Client: The target is a bacterial protein containing an N-acetyltransferase domain.

Its sequence is: MLIRRARLNDIDAVASLWLEMMLEHESRDRRFEMDAQSSGEYSRQLEEMMSNSEIAVFVAEQADEILGYILVMVLMNPPYFRVKRYGFVAELSVARTHRRTGAGGELWARAVRWFKRKEIEVVQLNVSPENTAGMAFWNSVGFEDFLVIKWHHLNEGQQK

The starting design, a 78-residue minibinder, is: MSREEQLEELEKELRELFRKYGLEDLEHLVKAFFVSDGSWFLLIQSPSGATFFVISRDIEDIKEKIDKFMKKLSKRLK

In silico complex, binder last:
């Protein structure tokens, strides 16, 4: 398995992995259902992102197939923070057939090297508590919970 | 206009778009960021982990992409 920076000819494969991930995260809220146009829109954004020096896409390749990718970026903290810049993991996706093979860990390790070259000391991400596999993975590579967002709908008792 | 002021204006406009399309229940799921090169990065993430985001250096392009996204979302309201 080879870990490398994504190239322009990888865009369609990455977008396919993105769509697979989005379809798996669909739930009772069908407003987030993705379609074929969504994949094409993602591909155009991915091309823009790949030309941005503060954004990186790394891919896992095996037998001439893209099996996973990680999308990372450097973000700005508000000006009142002592640390002005932090790392962010926007997406990590590994093909369903190749999960638990270490690809996610290798993609993360490559992203860590990129963050270190950018002099990033802190990296953040968002993960749904319903994504138990993602929670376990990020904990296993050293992430800890920082904040938990809670919400409550006060008007649910008024719906039928 | 400072970056903080630009973020505040964008967040205000996003709230107005949520109201326009009847998506007020999703307002707290949207986060706006600045990429260190000055690009806008907006992230919308469902409680189940489904993600939509847009990135652009042009704030008007961000507004157009978000408006199209919210319009599509509103068509799937029950």
């Amino acid at each position: 398995m080879l870990i490398r920076r994504a190239r322009l000819n990888d865009i369609d494969a990455v977008a396919s992995l993105w769509l697979e991930m989005m379809l798996e995260h669909e739930s009772r809220d069908r407003r987030f259902e993705m379609d074929a146009q969504s994949s094409g829109e993602y591909s155009r954004q991915l091309e823009e992102m790949m030309s941005n020096s503060e954004i990186a896409v790394f891919v896992a390749e095996q037998a001439d197939e893209i099996l996973g990718y990680i999308l990372v970026m450097v973000l700005m903290n508000p000006p009142y923070f002592r640390v002005k810049r932090y790392g962010f993991v926007a997406e990590l996706s590994v093909a369903r057939t190749h999960r638990r093979t270490g690809a996610g860990g290798e993609l993360w390790a490559r992203a860590v090297r990129w963050f270190k070259r950018k002099e990033i000391e802190v990296v953040q991400l968002n993960v749904s508590p319903e994504n138990t596999a993602g929670m376990a993975f990020w904990n296993s590579v050293g992430f800890e919970d920082f904040l938990v967002i809670k919400w409550h709908h006060l008007n649910e008792g008024q719906q039928k | 206009m400072s970056r903080e002021e630009q973020l505040e204006e964008l967040e205000k406009e996003l709230r107005e778009l949520f109201r326009k399309y009847g998506l007020e229940d999703l307002e707290h799921l949207v986060k706006a960021f600045f990429v260190s090169d000055g690009s806008w990065f907006l992230l919308i993430q469902s409680p189940s982990g489904a993600t939509f985001f847009v990135i652009s250096r042009d704030i008007e392009d961000i507004k157009e992409k978000i408006d199209k996204f919210m319009k599509k979302l509103s068509k799937r309201l029950k």

What is the site like?

Consultant: It spans the target's strands, with hydrophobic residues such as Leu71, Met73, Leu75 and Phe88, a helix carrying Gln45 and Met49, and a loop containing Arg31 and Phe32. The structures are computed, and each effect is judged by how a prediction model rates the interface, with nothing measured in a lab. Every variant is compared with the template, meaning the best design so far.

Client: What does F41L + L73S do?

Consultant: Computed binding stays about level. On the binder's second strand, Phe41 lies against the target's Met73, Leu75 and Phe88, while leucine reaches only Leu75. In the binder's third helix, Ser73 keeps the leucine's contact with target Arg31 and adds a hydrogen bond to its backbone. Both smaller side chains seem tolerable, and the template is unchanged.

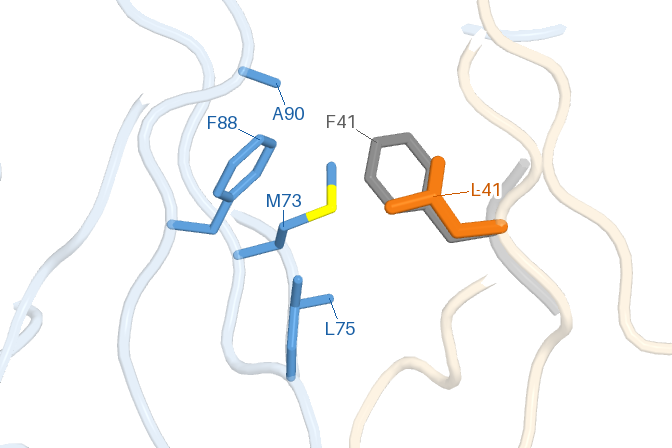
F41L beside target Met73, Leu75 and Phe88, with the old side chain gray, the new one orange and target residues blue. In every panel, a dashed line is a polar contact in that particular model; the text follows the consensus of the predictions, so the two can differ.

Client: And F41E + I44M?

Consultant: This variant is predicted to bind far worse, with no reliable placement on the target. Glutamate would bring a charge into the hydrophobic patch that binder Phe41 covers, a plausible cause. But binder Ile44, which touches target Phe32 from the same strand, changes too, so the blame is uncertain.

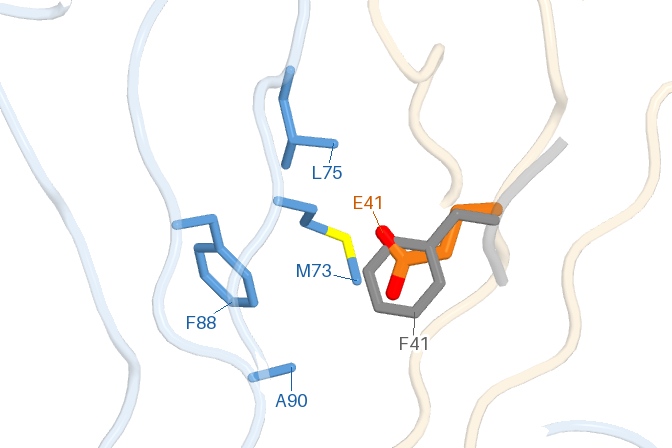
F41E with target Met73, Leu75 and Phe88.

Client: What about S36Y + R76W?

Consultant: Computed binding drops sharply, and the pose becomes uncertain. In the template, first-strand Ser36 hydrogen-bonds to target Glu54 and pairs backbones with target Val74, where a tyrosine may not fit. Arg76, near the binder's end, forms a salt bridge with target Asp35 that tryptophan cannot make. Either change could matter.

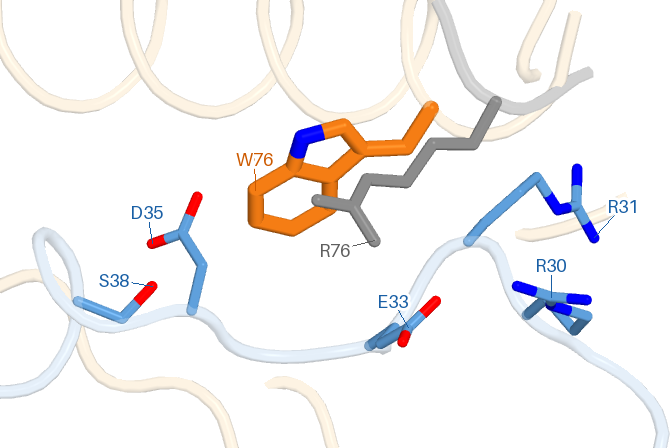
R76W laid onto the earlier design's pose, near target Arg31, Glu33 and Asp35.

Client: How does F34Y + L73M fare?

Consultant: It is predicted to bind about as well as the template, which stays. Binder Tyr34 keeps the phenylalanine's backbone pairing and side-chain contact with target Met76. Binder Met73 still touches target Arg31 and also reaches Phe32. These conservative swaps largely preserve what is there.

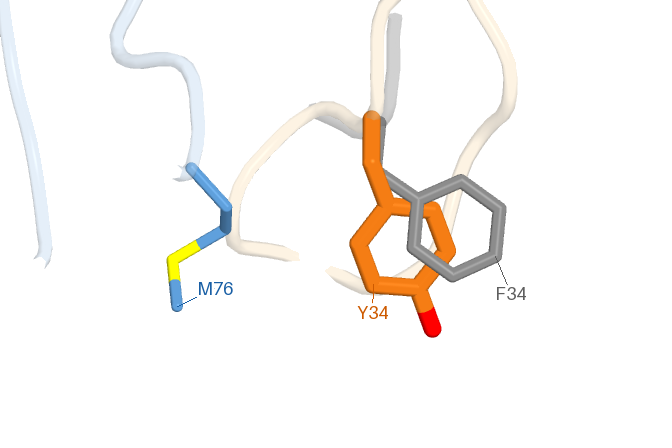
F34Y next to target Met76.

Client: What happens with P47I + F53L?

Consultant: Computed binding goes down. Phe53, on the binder's third strand, touches target Met49, Leu71 and Glu91. Leucine retains the backbone hydrogen bond to target Gln45 but loses Met49 and Leu71. In the preceding binder loop, Ile47 loses the proline's contact with target Trp151. Reduced hydrophobic contact at either position could explain the decline.

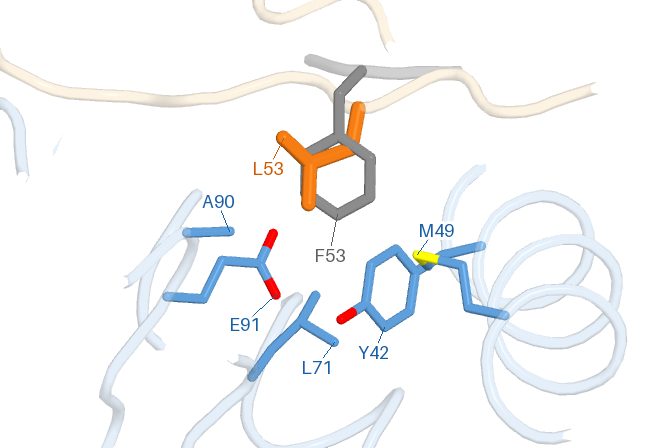
F53L among target Met49, Leu71 and Glu91.

Client: And F53D + R76F?

Consultant: The prediction is for far worse binding, without a dependable pose. Aspartate would put a negative charge beside the target's hydrophobic Met49 and Leu71 and its acidic Glu91, which looks unfavorable. Binder position 76 also gives up the charge that pairs with target Asp35, so the effects cannot be separated.

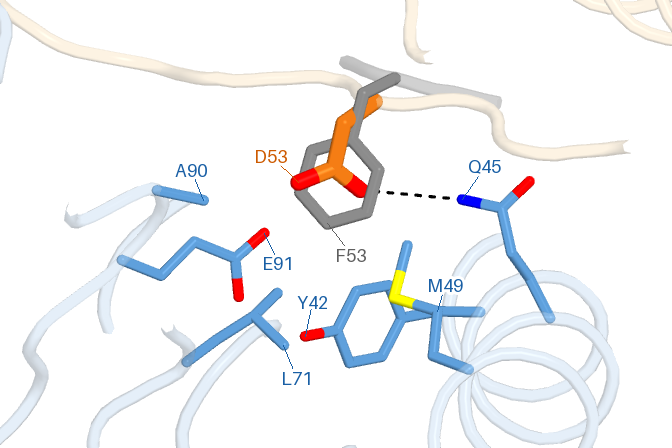
F53D with target Met49, Leu71 and Glu91.

Client: What does E4D + V35L give?

Consultant: It is predicted to bind worse. In the binder's first helix, Glu4 rests against target Pro79, while the shorter aspartate only grazes that area. On the first strand, Leu35 adds target Ile55 and Met73 to the valine's contact with Leu75. However, binder Ile55 loses its backbone hydrogen bond to target Gln45, so the extra bulk may disturb the fit nearby.

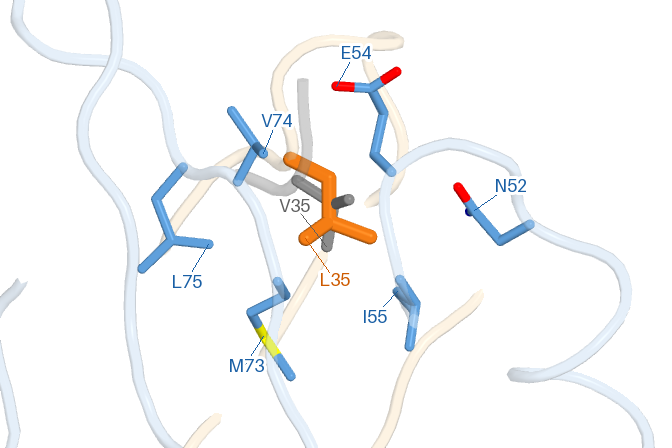
V35L near target Ile55, Met73 and Leu75.

Client: What about T51Q + R76Y?

Consultant: Computed binding hardly moves, so neither mutation is kept. On the binder's third strand, Gln51 maintains the threonine's contact with target Met22 and adds a hydrogen bond to the backbone of target Ala90. Binder Tyr76 lies against target Arg30 and Arg31, giving up the salt bridge with Asp35. That bridge appears dispensable, at least alongside the glutamine.

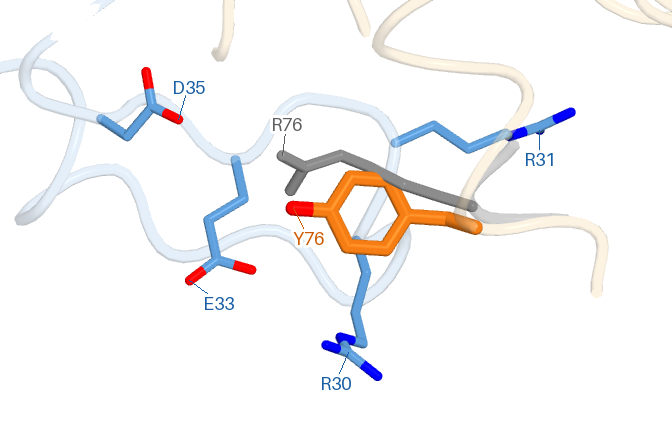
R76Y with target Arg30, Arg31 and Asp35.

Client: And F34R + D37T?

Consultant: Computed binding falls, and the model cannot place the binder with confidence. Arginine replaces the ring lying against target Met76 with a charged side chain. Threonine replaces the binder's loop residue Asp37, which hydrogen-bonds to target Asn52. Either could unsettle this edge of the binder's sheet.

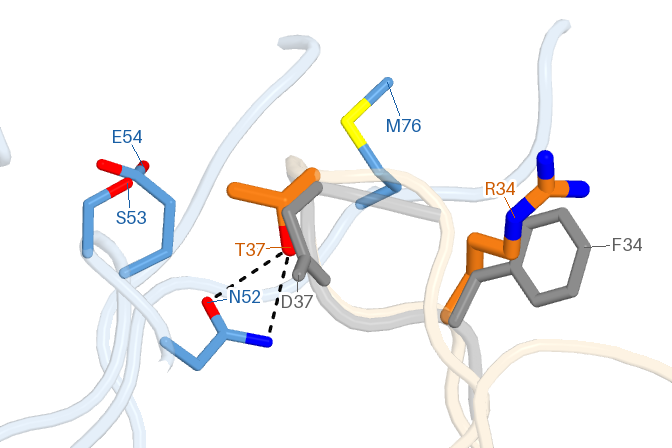
D37T and F34R with target Asn52, Glu54 and Met76.

Client: How about L26W + F41M?

Consultant: This one is predicted to bind worse. Trp26, in the binder's second helix, touches target Arg31 and Phe32 just as leucine does. Binder Met41 likewise keeps target Met73, Leu75 and Phe88. Binder Arg76 loses contact with target Arg31, but otherwise the contacts offer little explanation.

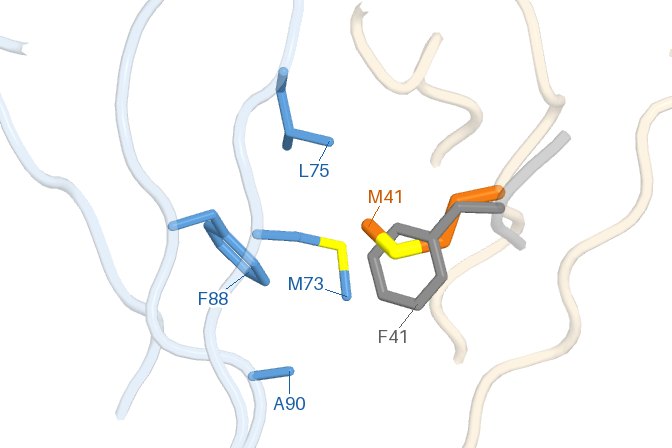
F41M against target Met73, Leu75 and Phe88.

Client: What comes of D25R + R76Y?

Consultant: Computed binding goes down steeply, leaving no trustworthy pose. Asp25, in the binder's second helix, forms a salt bridge with target Arg31, and arginine would turn that attraction into repulsion. Since R76Y is tolerated alongside T51Q, the charge reversal is the likelier cause, though it is not tested alone.

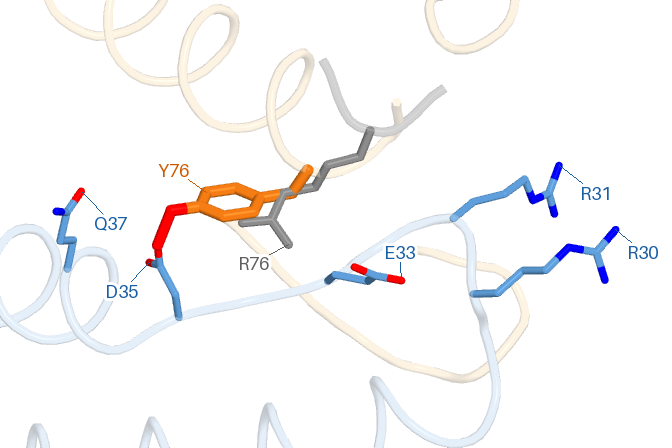
R76Y near target Arg30, Arg31, Glu33 and Asp35.

Client: And F34Y + A50M?

Consultant: The variant is predicted to bind worse. On the binder's third strand, Ala50 sits against target His25 and Phe32, whereas methionine touches His25 and Met22 and loses Phe32. Binder Tyr34 keeps its backbone pairing with target Met76 but loses the side-chain contact. F34Y is tolerated with L73M, which suggests that methionine is too large for position 50.

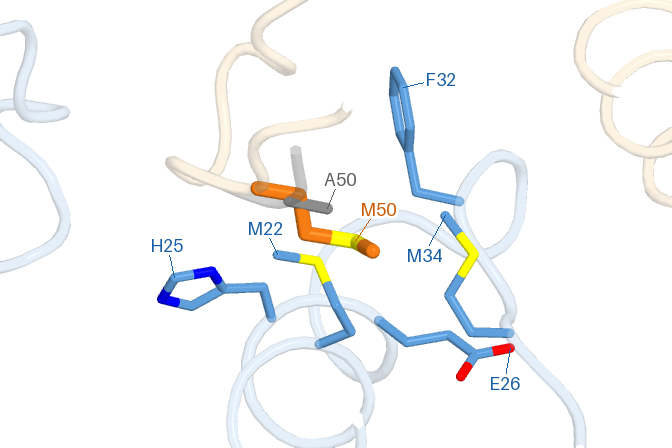
A50M among target Met22, His25 and Phe32.

Client: What does F34V + F53Y do?

Consultant: Predicted binding is essentially unchanged, and the template stands. Binder Val34 preserves both backbone pairing and contact with target Met76, so a ring seems unnecessary there. Binder Tyr53 loses target Met49 and Leu71, but touches Tyr42 and hydrogen-bonds to Glu91 and the Ala90 backbone. The polar gains may offset the hydrophobic losses.

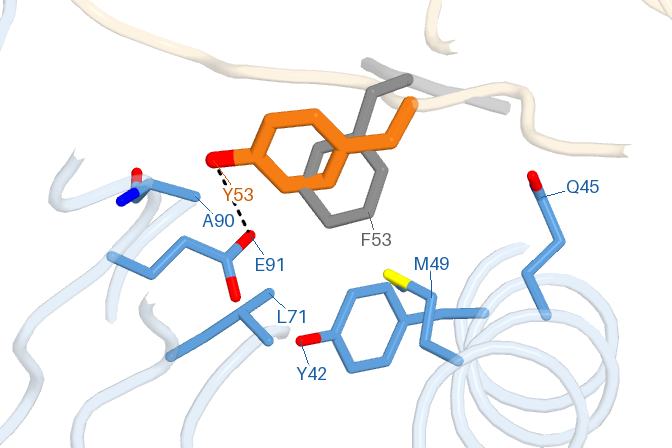
F53Y with target Tyr42, Met49, Ala90 and Glu91.

Client: What about K31Q + S48D?

Consultant: Computed binding goes up, and this variant becomes the template. In the loop between the binder's second and third strands, Ser48 hydrogen-bonds to the backbone of target His25. Aspartate instead lies against target Ser27 and Arg28, bonding to the latter's backbone, and its charge may suit this arginine-rich loop. First-strand position 31 only brushes the target with either side chain. Binder Phe52 also gains contact with target Trp18 and Met22. Asp48 looks the more direct contributor, but neither mutation is isolated.

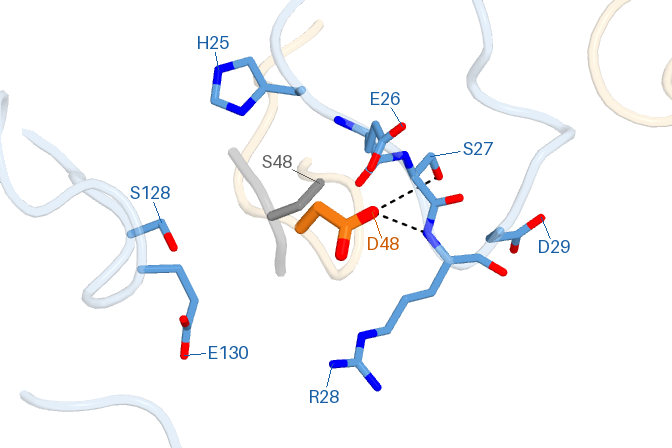
S48D beside target His25, Ser27 and Arg28.

Client: On that template, what does L73E + L77A do?

Consultant: It is predicted to bind about the same, so the template stays. Binder Leu73 touches target Arg31 and Phe32, and binder Leu77 touches target Arg30. Neither replacement makes a lasting contact, which suggests that this end of the binder contributes little.

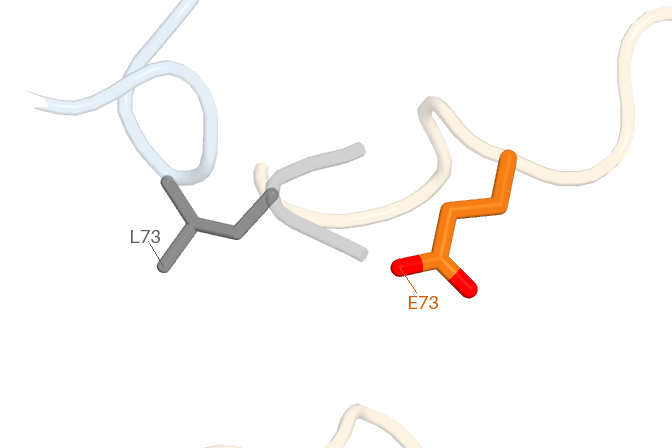
L73E with the old binder laid onto the new pose, and no target residue close enough to be drawn.

Client: And D25H + L29G?

Consultant: Computed binding goes down. Binder His25 still touches target Arg31 but lacks the aspartate's salt bridge, and neighboring binder Leu26 loses its contact with that arginine. Binder position 29 has no stable target contact before or after, although glycine could weaken the second helix. Both explanations are plausible.

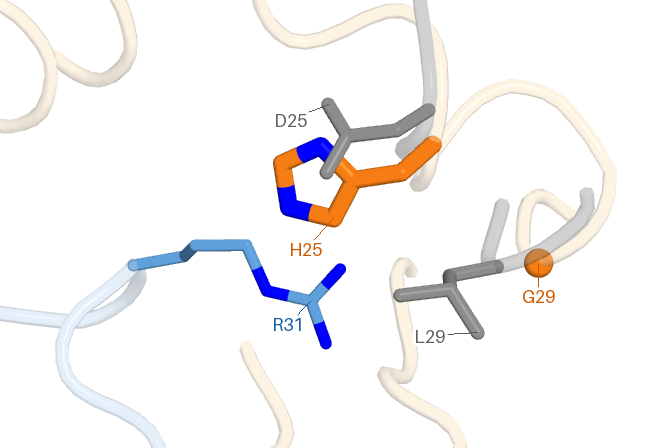
D25H and L29G near target Arg31, with the old binder laid onto the new pose.

Client: How does L23F + D25Y fare?

Consultant: It is predicted to bind far worse. In the binder's second helix, Phe23 adds target Phe32 to the leucine's contact with Arg31, but Tyr25 forms no salt bridge or other persistent contact. Binder Leu26 loses target Arg31 and Phe32, and binder His28 loses target Trp151. Removing the acid, adding two rings, or both may loosen this helix's grip.

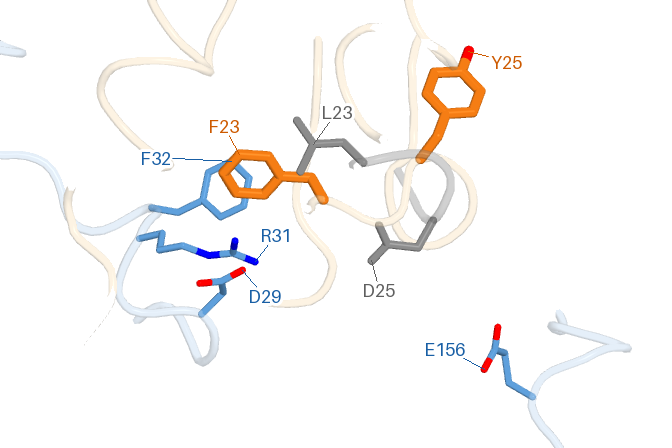
L23F and D25Y with target Asp29, Arg31 and Phe32.

Client: What happens with D37E + S39T?

Consultant: Computed binding rises sharply, making this the new template. Binder Asp37 hydrogen-bonds to target Asn52, while the longer glutamate lies against Asn52 and Ser53 and bonds to Ser53's side chain and backbone. On the binder's second strand, Ser39 only skims target Asn52, whereas threonine touches and hydrogen-bonds to target Glu48.

The pose also shifts. Binder Gln31 now bonds to target Tyr86 and binder Leu29 meets target Phe32, while binder Phe34 loses its backbone pairing with target Met76. The gain may reflect this whole rearrangement, and neither mutation can take sole credit.

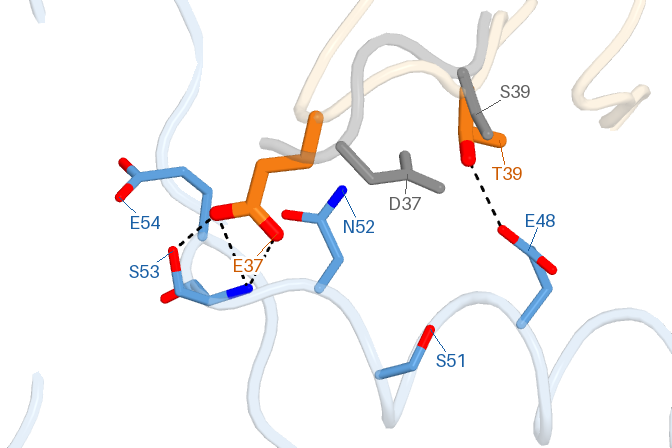
D37E and S39T near target Glu48, Asn52 and Ser53, with the old binder laid onto the new pose.

Client: And G49A + E64K?

Consultant: Computed binding holds steady, so neither is carried forward. At the start of the binder's third strand, Ala49 touches target Asn126 and Val127, where glycine makes only a glancing contact. Binder position 64, in the third helix, has no lasting target contact with either charge. A methyl group seems to fit at 49 without evident benefit.

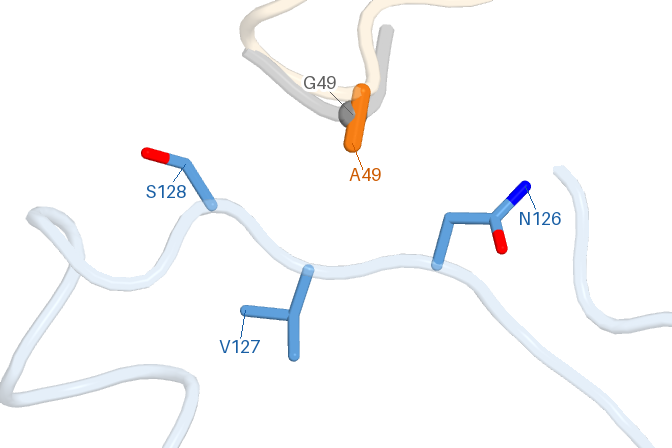
G49A beside target Asn126, Val127 and Ser128.

Client: Which design is best overall?

Consultant: The one carrying K31Q + D37E + S39T + S48D, which is predicted to bind far better than the start, with a confidently modelled interface.

Its sequence is: MSREEQLEELEKELRELFRKYGLEDLEHLVQAFFVSEGTWFLLIQSPDGATFFVISRDIEDIKEKIDKFMKKLSKRLK

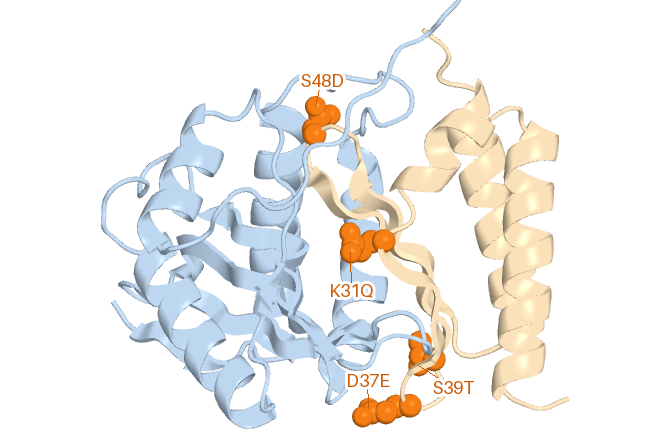
The final complex, with the target pale blue, the binder pale orange and the side chains that differ from the start as orange spheres.

Client: What does this target want from a binder?

Consultant: The predictions favor a hydrophobic center with well-placed polar groups around it. In the final pose, binder Phe41, Leu43 and Phe53 cover target Ile55, Met73 and Met49, while binder Leu26, Leu29, Ile44 and Phe52 gather around target Phe32. In the earlier pose, leucine is tolerated at binder position 41 and tyrosine at 53.

At the edges, they favor an acid at binder position 25 to pair with target Arg31, and Asp48 against target Ser27 and Arg28, accompanied by Gln31, which bonds to target Tyr86 and Asn126. The largest predicted gain comes from binder Glu37 and Thr39 together, hydrogen-bonding to target Ser53 and Glu48. Binder positions 73 and 77 appear more forgiving.

Because every mutation is tried in a pair, the cautions are inferences. The predictions argue against acids at binder positions 41 and 53, replacing Asp25, and bulky side chains at 36 and 50. They also give no reason to add contacts for their own sake, since a side chain can touch more of the target while computed binding stays level or falls.